# A minibinder against the helical face of a hemerythrin-like protein

A tryptophan sits among the helices that form this binding site, with histidines to one side of it and a stretch of aliphatic side chains to the other. It belongs to our target, a hemerythrin-like domain-containing protein from Betaproteobacteria.

The target sequence: MDTTATPEAPTSTATGLNWSPQLHTGDDRMDDTHEEFVDMLNRLLATPPAEQLPLYREFVAHTVEHFAQEERWMLATGFSADNCHASHHATILETLNAVVDHFQQGDTEIISRLAEALVEWFPQHAASMDAGLALHMKEVGFDSRTETLVDPDRVKPATMSGCGSVSCS

The starting minibinder, 82 residues long: QKPIRKATIEQPLNFTGEGVIFEIDGKRYLLDFEHDNPIYDPEKETLSGIVSDKDGNVFEPTVRLSEEMRSLWRFRQFVYGQ

The two are predicted to dock like this:
């Protein structure tokens, strides 16, 4: 098998994420979005720091929809809007947005530092909170691609696992 | 000056962009990243600092971070800690 990941992503870097079974949550739509996230993150790391801002803006827009998609799924399957998983998403997004100002003020290395921090953060987040959501969606019969339930009466208020704290619902 | 009450918090309530929310005696407190300047202990995996309430009570919480919260803390340090 060719060791090249995709024509658009370098596979020879010493940093970044390899898309591997450890990152799979078991929900096909979620895993498709996560593969896109990994691909974009690796492209950022392969881009010279001073040239990263245009791709970074694309990455932020993708991440906003990535998190919004999961949060819609959370609401549709019984989680409150202020749950701990959504709170952690908000923390990440706040930081992503702040980085643009720092980059424009001359810290051209900040996007690379952020990208390396996400390489560390994302596997933990996916294996805990996202995997817990994926399992919950399967248990209640939620179709993530159509955002529909087979039986809406099966949805109960849920406790989000993987936050490290009690449910915020 | 009131004595500082030390508290060990094994399960904080939430990690937000402003700080870590925790509970002492049923009341919620914030260990504020900017104003309380918390200190991270990598061996104990805790954040600690000095927090006061509106009544002048002073606490020194030691807050244990979950694995996800530790990842968020490291994420912030890569971006803001420089």
């Amino acid at each position: 098998m060719d060791t090249t990941a995709t024509p658009e992503a370098p596979t020879s870097t010493a940093t970044g994420l390899n898309w591997s079974p450890q990152l799979h949550t078991g929900d096909d739509r979620m895993d498709d979005t996560h593969e896109e996230f990994v691909d974009m993150l690796n492209r950022l790391l392969a881009t010279p720091p001073a040239e990263q801002l245009p791709l970074y803006r694309e990455f932020v827009a993708h991440t906003v929809e990535h998190f919004a998609q999961e949060e819609r799924w959370m609401l549709a399957t019984g989680f409150s809007a202020d749950n701990c998983h959504a709170s952690h998403h908000a923390t990440i997004l706040e930081t992503l947005n702040a980085v643009v100002d720092h980059f424009q003020q001359g810290d051209t290395e900040i996007i690379s530092r952020l990208a390396e921090a996400l390489v560390e953060w994302f596997p933990q987040h996916a294996a805990s909170m996202d995997a817990g959501l994926a399992l919950h969606m399967k248990e209640v019969g939620f179709d993530s691609r159509t955002e529909t339930l087979v039986d809406p009466d099966r949805v109960k208020p849920a406790t989000m696992s993987g936050c490290g704290s009690v449910s915020c619902s | 000056q009131k004595p500082i009450r030390k508290a060990t918090i094994e399960q904080p309530l939430n990690f937000t962009g402003e700080g870590v929310i925790f509970e002492i005696d049923g009341k919620r407190y914030l260990l504020d990243f900017e104003h309380d300047n918390p200190i991270y202990d990598p061996e104990k995996e805790t954040l600690s600092g000095i927090v006061s309430d509106k009544d002048g009570n002073v606490f020194e919480p030691t807050v244990r971070l979950s694995e996800e919260m530790r990842s968020l803390w490291r994420f912030r340090q890569f971006v803001y800690g420089q």

The binder lays a helix, including its residues 67 to 79, across the site, while its second strand and the following loop meet target residues C84, S87 and T91. All structures and verdicts on binding here are computed, and none has been checked by experiment. Each candidate is compared with the parent sequence, meaning the best design up to that point.

## The middle of the binder helix

The first candidate carries L72A, at a leucine that rests against target H88 and I92. It ranks far worse, and the calculation cannot place the binder with confidence. Alanine probably falls short of the surface that the leucine covers.

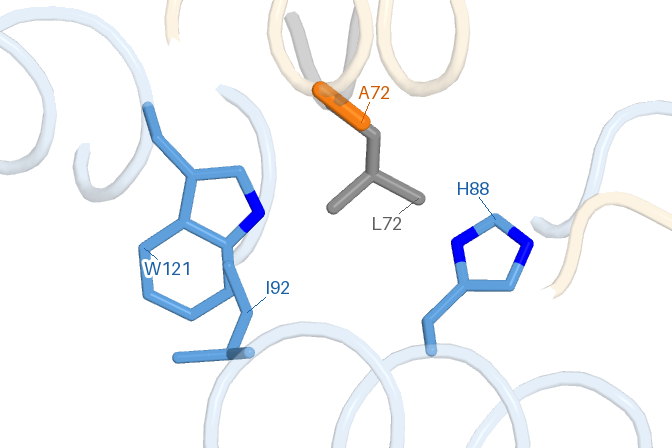
L72A laid onto the parent's pose near target H88, I92 and W121, with the old side chain gray, the new one orange and target residues blue. Only one of the repeated predictions is pictured each time, with dashes for its possible hydrogen bonds; only those that persist from model to model count as bonds in the text.

L72H puts an imidazole in place of the same leucine, beside target H88 and I92. The swap is strongly disfavored, again with no reliable binding mode. Bulk alone seems insufficient, and a flat, polar ring is likely a poor substitute for a branched hydrocarbon.

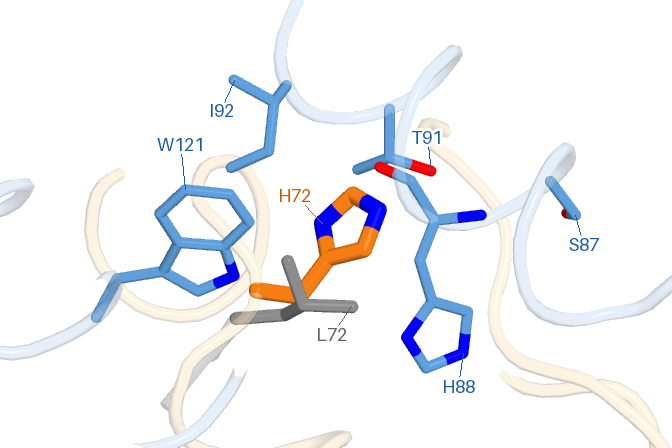
L72H superposed on the parent's pose, among target S87, H88, T91, I92 and W121.

## The C-terminal end and the flanking strand

Q82R changes the binder's terminal residue, which has no lasting contact with the target. The ranking hardly moves, and the parent sequence stays. Arginine finds no steady partner either, so the added charge apparently has little to act on.

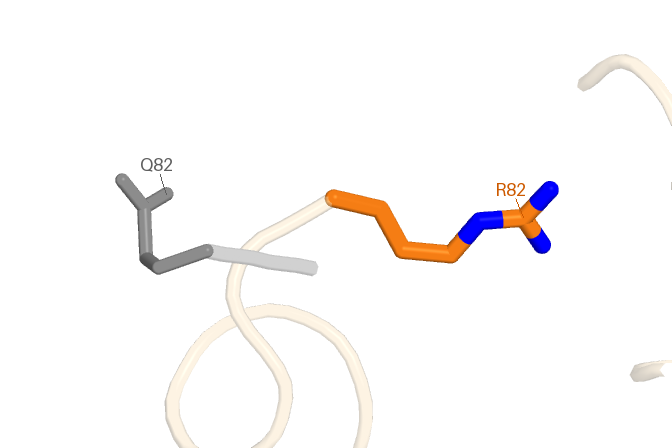
Q82R with the old binder laid onto the new pose, and no target residue near enough to draw.

Near the end of the helix, F78L replaces a phenylalanine that lies against target A117. This candidate is predicted to bind much more tightly and becomes the parent sequence. The leucine settles against target R113 and L114, and the backbone of binder V79 gains a hydrogen bond to target H102. The smaller side chain may let this end of the helix seat more comfortably.

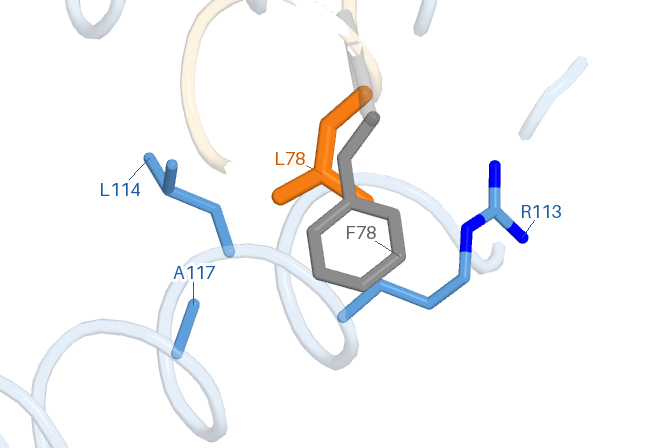
F78L beside target R113, L114 and A117, with the old binder superposed on the new pose.

On the strand, F15I alters a residue that leans on target T91 and makes a backbone hydrogen bond to S87. The calculation disfavors it. Isoleucine touches target H88 instead, and contacts shift along the binder helix, where V79 loses its bond to target H102. The aromatic ring may help set how the whole binder sits.

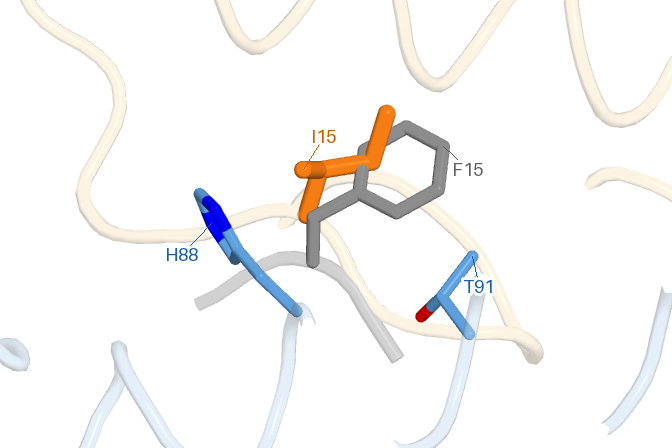
F15I with target H88 and T91.

L78G removes the side chain that meets target R113 and L114. The swap is expected to hurt, so leucine stays. Glycine only grazes target R113 and A117, and although some contacts form elsewhere, binder E68 loses its hydrogen bonds to target H88 and W121. Taken with the phenylalanine result, this suggests that the position suits a medium-sized side chain. Glycine may also loosen the helix.

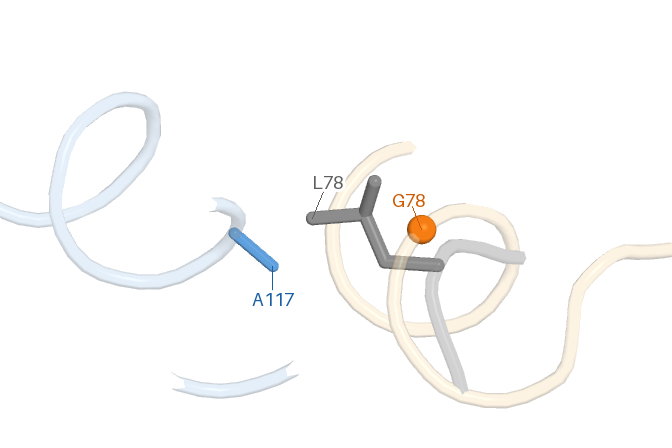
L78G near target A117, with the old binder laid onto the new pose.

Next door, V79F enlarges a valine that contacts target T95 and H102 and bonds to that histidine through its backbone. Predicted binding is much weaker. The ring reaches target T95, A98, V99, H102 and I110, but the backbone bond disappears and binder L72 comes away from target T91. Touching more residues need not mean a better fit, and the ring may be propping the helix out of position.

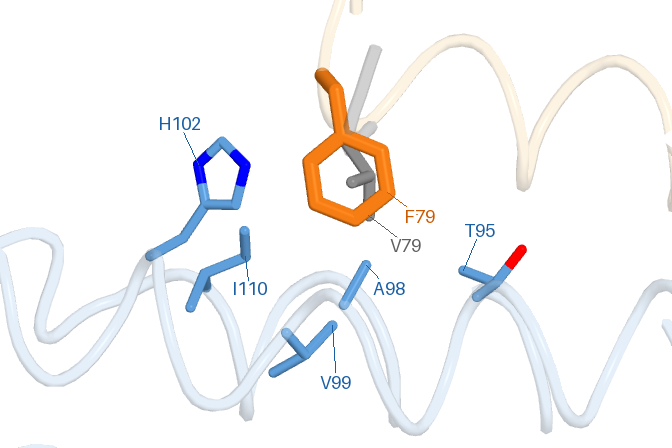
V79F among target T95, A98, V99, H102 and I110.

## The hydrophobic center

F75E puts a carboxylate where the binder's phenylalanine is surrounded by target I92, T95, L114, A117, L118 and W121. The candidate ranks far below the parent sequence, and no trustworthy complex emerges. The likely cost is stripping water from a charge in a largely nonpolar hollow.

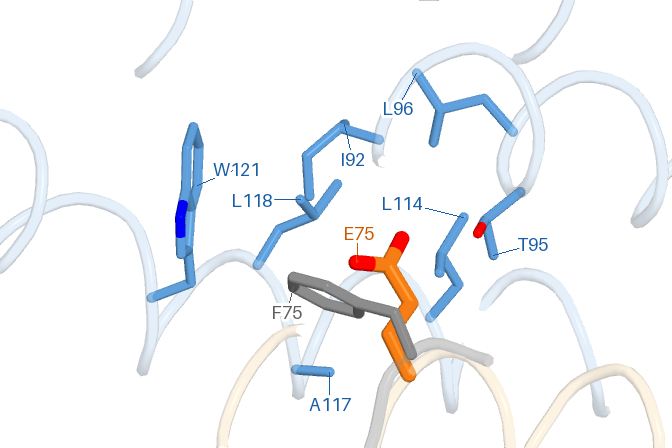
F75E laid onto the parent's pose, with target I92, T95, L96, L114, A117, L118 and W121.

L72Q returns to the central leucine, which in this parent touches target H88, T91 and I92. The calculation disfavors it heavily. Glutamine keeps only the H88 contact. As with alanine and histidine, the result points to a need for nonpolar packing that extends to target I92.

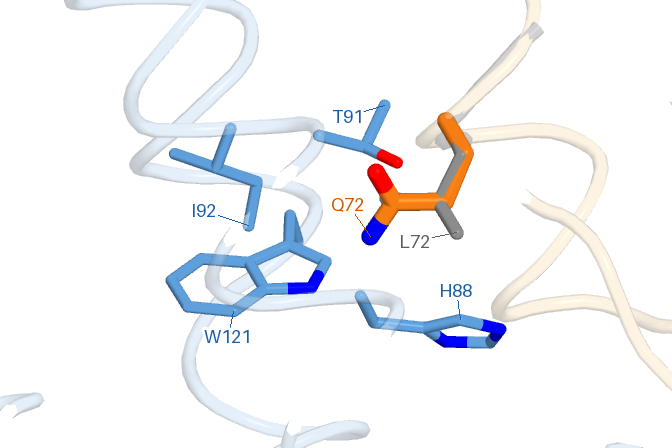
L72Q beside target H88, T91, I92 and W121.

## The strand, its loop and the start of the helix

G17P changes a loop glycine whose backbone hydrogen-bonds to target T91. It ranks better, and the proline is carried forward. The hydrogen bond gives way to ring packing against target A90 and T91. Binder F75 trades target W121 for L96, binder R76 picks up target T91, and V79 loses its backbone bond to target H102. Proline plausibly helps by stiffening the loop while offering a small nonpolar surface.

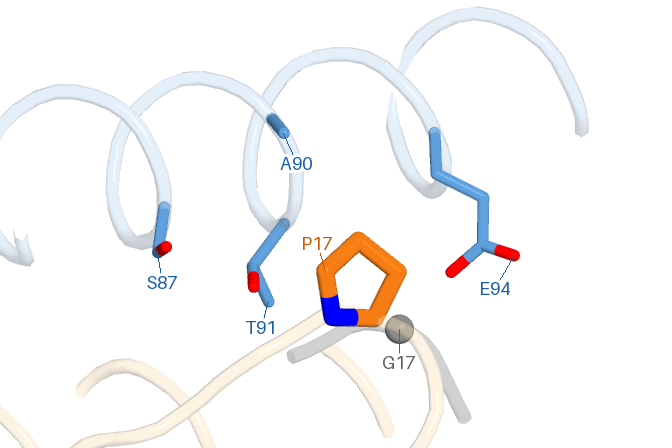
G17P with target S87, A90, T91 and E94.

One candidate combines L13S, F15Q and E68W. In the parent sequence, L13 brushes target C84 and C168, F15 rests on target T91, and E68 both packs and hydrogen-bonds with target H88, W121 and H125. Together the swaps are predicted to bind far more weakly. Neither new strand residue holds a contact. The tryptophan lies against target C84, H88, M129 and C163, bonding to H88 through its own backbone and also to the backbone of C163. Losing the glutamate's polar network and losing the strand's packing are both plausible causes, and this candidate cannot separate them.

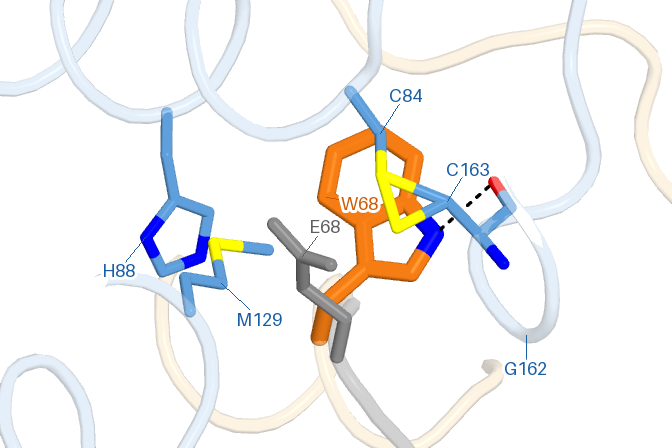
E68W near target C84, H88, M129, G162 and C163, with the old binder superposed on the new pose.

S71Q lengthens a serine that sits against target W121 and hydrogen-bonds to Q124. The calculation is indifferent, so serine remains in the parent sequence. Glutamine keeps the W121 contact and bonds to the backbone of target E120 instead, which looks like an even exchange.

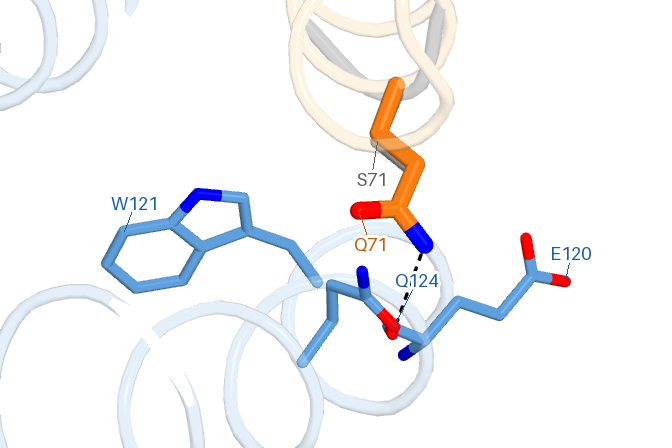
S71Q alongside target E120, W121 and Q124.

L13D places a charge on the strand, where leucine only skims target C84 and C168. This candidate ranks about level with the parent sequence and is not kept. Aspartate makes just a glancing contact with target S165, consistent with a position that contributes little to the interface.

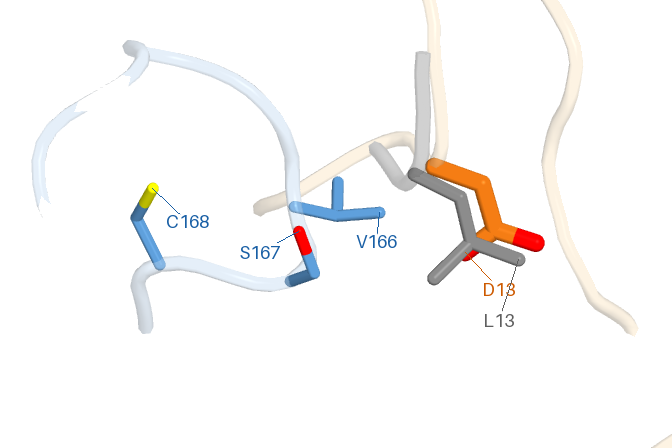
L13D near target V166, S167 and C168.

## Along the helix face and its margins

E67L, S71Q and F75I arrive together. Beforehand, binder E67 lies against target Q124, S71 meets target W121 and Q124, and F75 contacts target I92, T95, L96, L114, A117 and L118. The combination is favored, and all three swaps enter the parent sequence. L67 keeps the Q124 contact, Q71 touches W121 and bonds to the E120 backbone, and I75 fits against target T95, A117 and W121. Farther along, binder V79 reaches target V99 and recovers its backbone bond to H102.

Since S71Q alone makes little difference, the gain presumably involves one of the other swaps or their interplay. A smaller hydrophobic residue at 75 might let the helix lie closer, but no candidate isolates that effect.

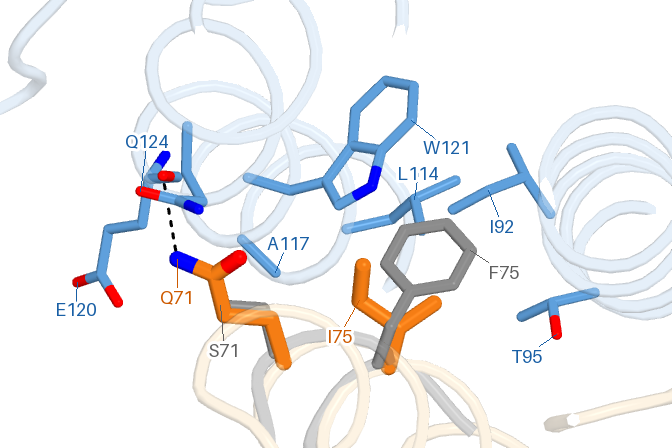
F75I and S71Q with target I92, T95, L114, A117, E120, W121 and Q124.

The next set is L67Y, E68D and L78Y. These replace the leucine on target Q124, the glutamate bonded to target H88, W121 and H125, and the leucine on target R113 and L114. The candidate ranks worse. Y67 stays on Q124 and bonds to the target E120 backbone, which binder Q71 releases. D68 bonds to target S128 in place of the glutamate's partners, and Y78 lies on target R113 and A117. Aspartate may be too short for the original network, and tyrosine may repeat the awkward fit of phenylalanine at 78, though the blame cannot be assigned to any one swap.

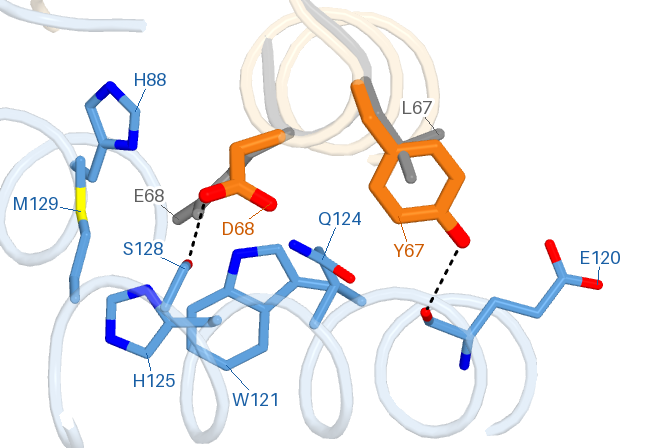
E68D and L67Y among target H88, E120, W121, Q124, H125, S128 and M129.

L72S puts a small hydroxyl side chain where leucine spans target H88, T91 and I92. Binding is predicted to weaken. Serine hydrogen-bonds to H88, and binder F15 and M69 also come into contact with that histidine, but binder E68 loses its own bond to it. The new polar contact apparently does not repay the lost packing. The drop is milder than for the earlier swaps at 72, although the parent sequence differs too.

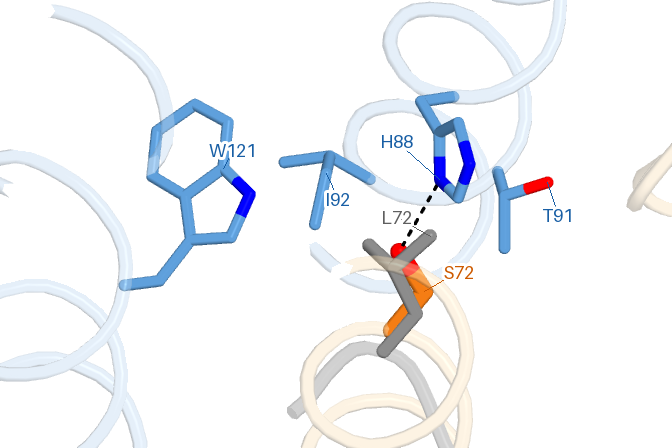
L72S next to target H88, T91, I92 and W121.

Q11K changes a binder loop residue that has no persistent partner on the target. The ranking is essentially unchanged, and glutamine is retained. Lysine is equally unengaged, as one would expect outside the contact surface.

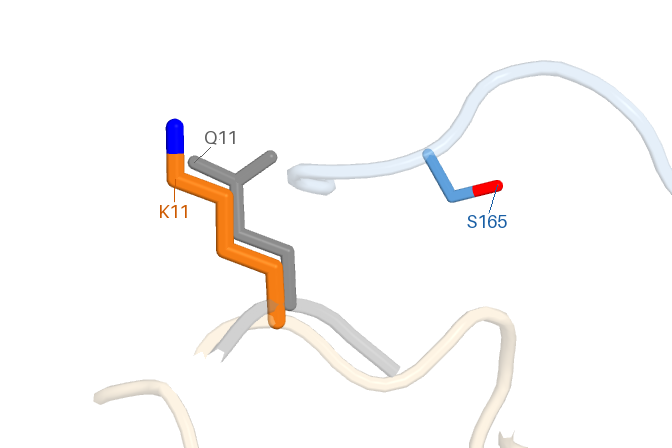
Q11K with target S165.

Another candidate joins S66M, R74A and I75E. Binder S66 and R74 make only faint contact with target S169 and E120, respectively, while I75 nestles against target T95, A117 and W121. These swaps are expected to hurt badly, and the calculation finds no convincing way to seat the binder. The charge at 75 is the leading suspect, because glutamate there is similarly damaging on its own in an earlier parent. The other two swaps may still contribute.

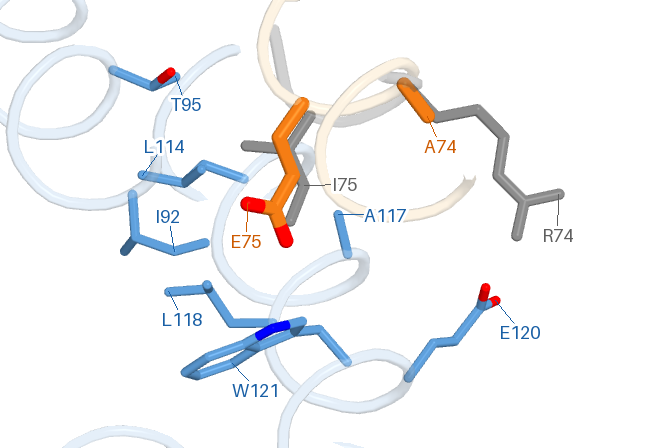
I75E and R74A laid onto the parent's pose, with target I92, T95, L114, A117, L118, E120 and W121.

## The whole interface

The best design overall carries G17P, E67L, S71Q, F75I and F78L. It ranks far better than the start, and its interface is predicted with confidence.

Its sequence: QKPIRKATIEQPLNFTPEGVIFEIDGKRYLLDFEHDNPIYDPEKETLSGIVSDKDGNVFEPTVRLSLEMRQLWRIRQLVYGQ

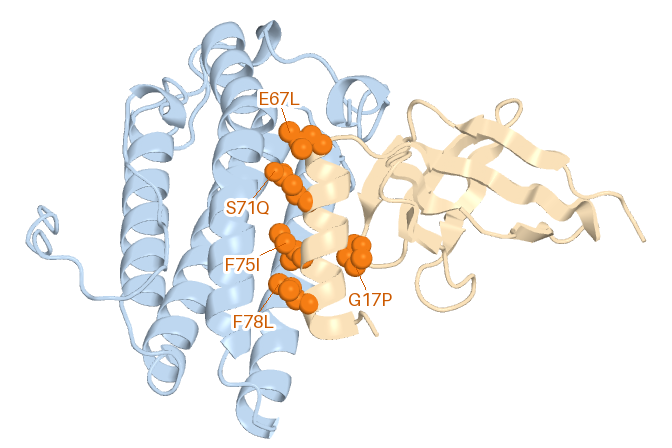
The final complex, with the target pale blue, the binder pale orange and the side chains that differ from the start as orange spheres.

The predictions favor a binder helix that presents moderately sized aliphatic side chains to this target. Leucine at 72 covers target H88, T91 and I92, and outranks every smaller or more polar replacement tried. Position 75 needs a hydrophobic residue facing target T95 and A117, with isoleucine in the best combination. Leucine at 78 suits target R113 and L114, and a compact valine at 79 fits beside target T95, A98, V99 and H102.

Around target W121, the favored designs turn polar. They keep glutamate at binder position 68, hydrogen-bonded to target H88, W121 and H125, although its replacements are tested only alongside other swaps. Either serine or glutamine serves at 71. On the flank, the calculation prefers phenylalanine at 15 and proline at 17, both against target T91, while the single swaps at 11, 13 and 82 make little difference.

The predictions argue against a negative charge at 75, a small or polar residue at 72, glycine at 78, and aromatic bulk at 78 or 79.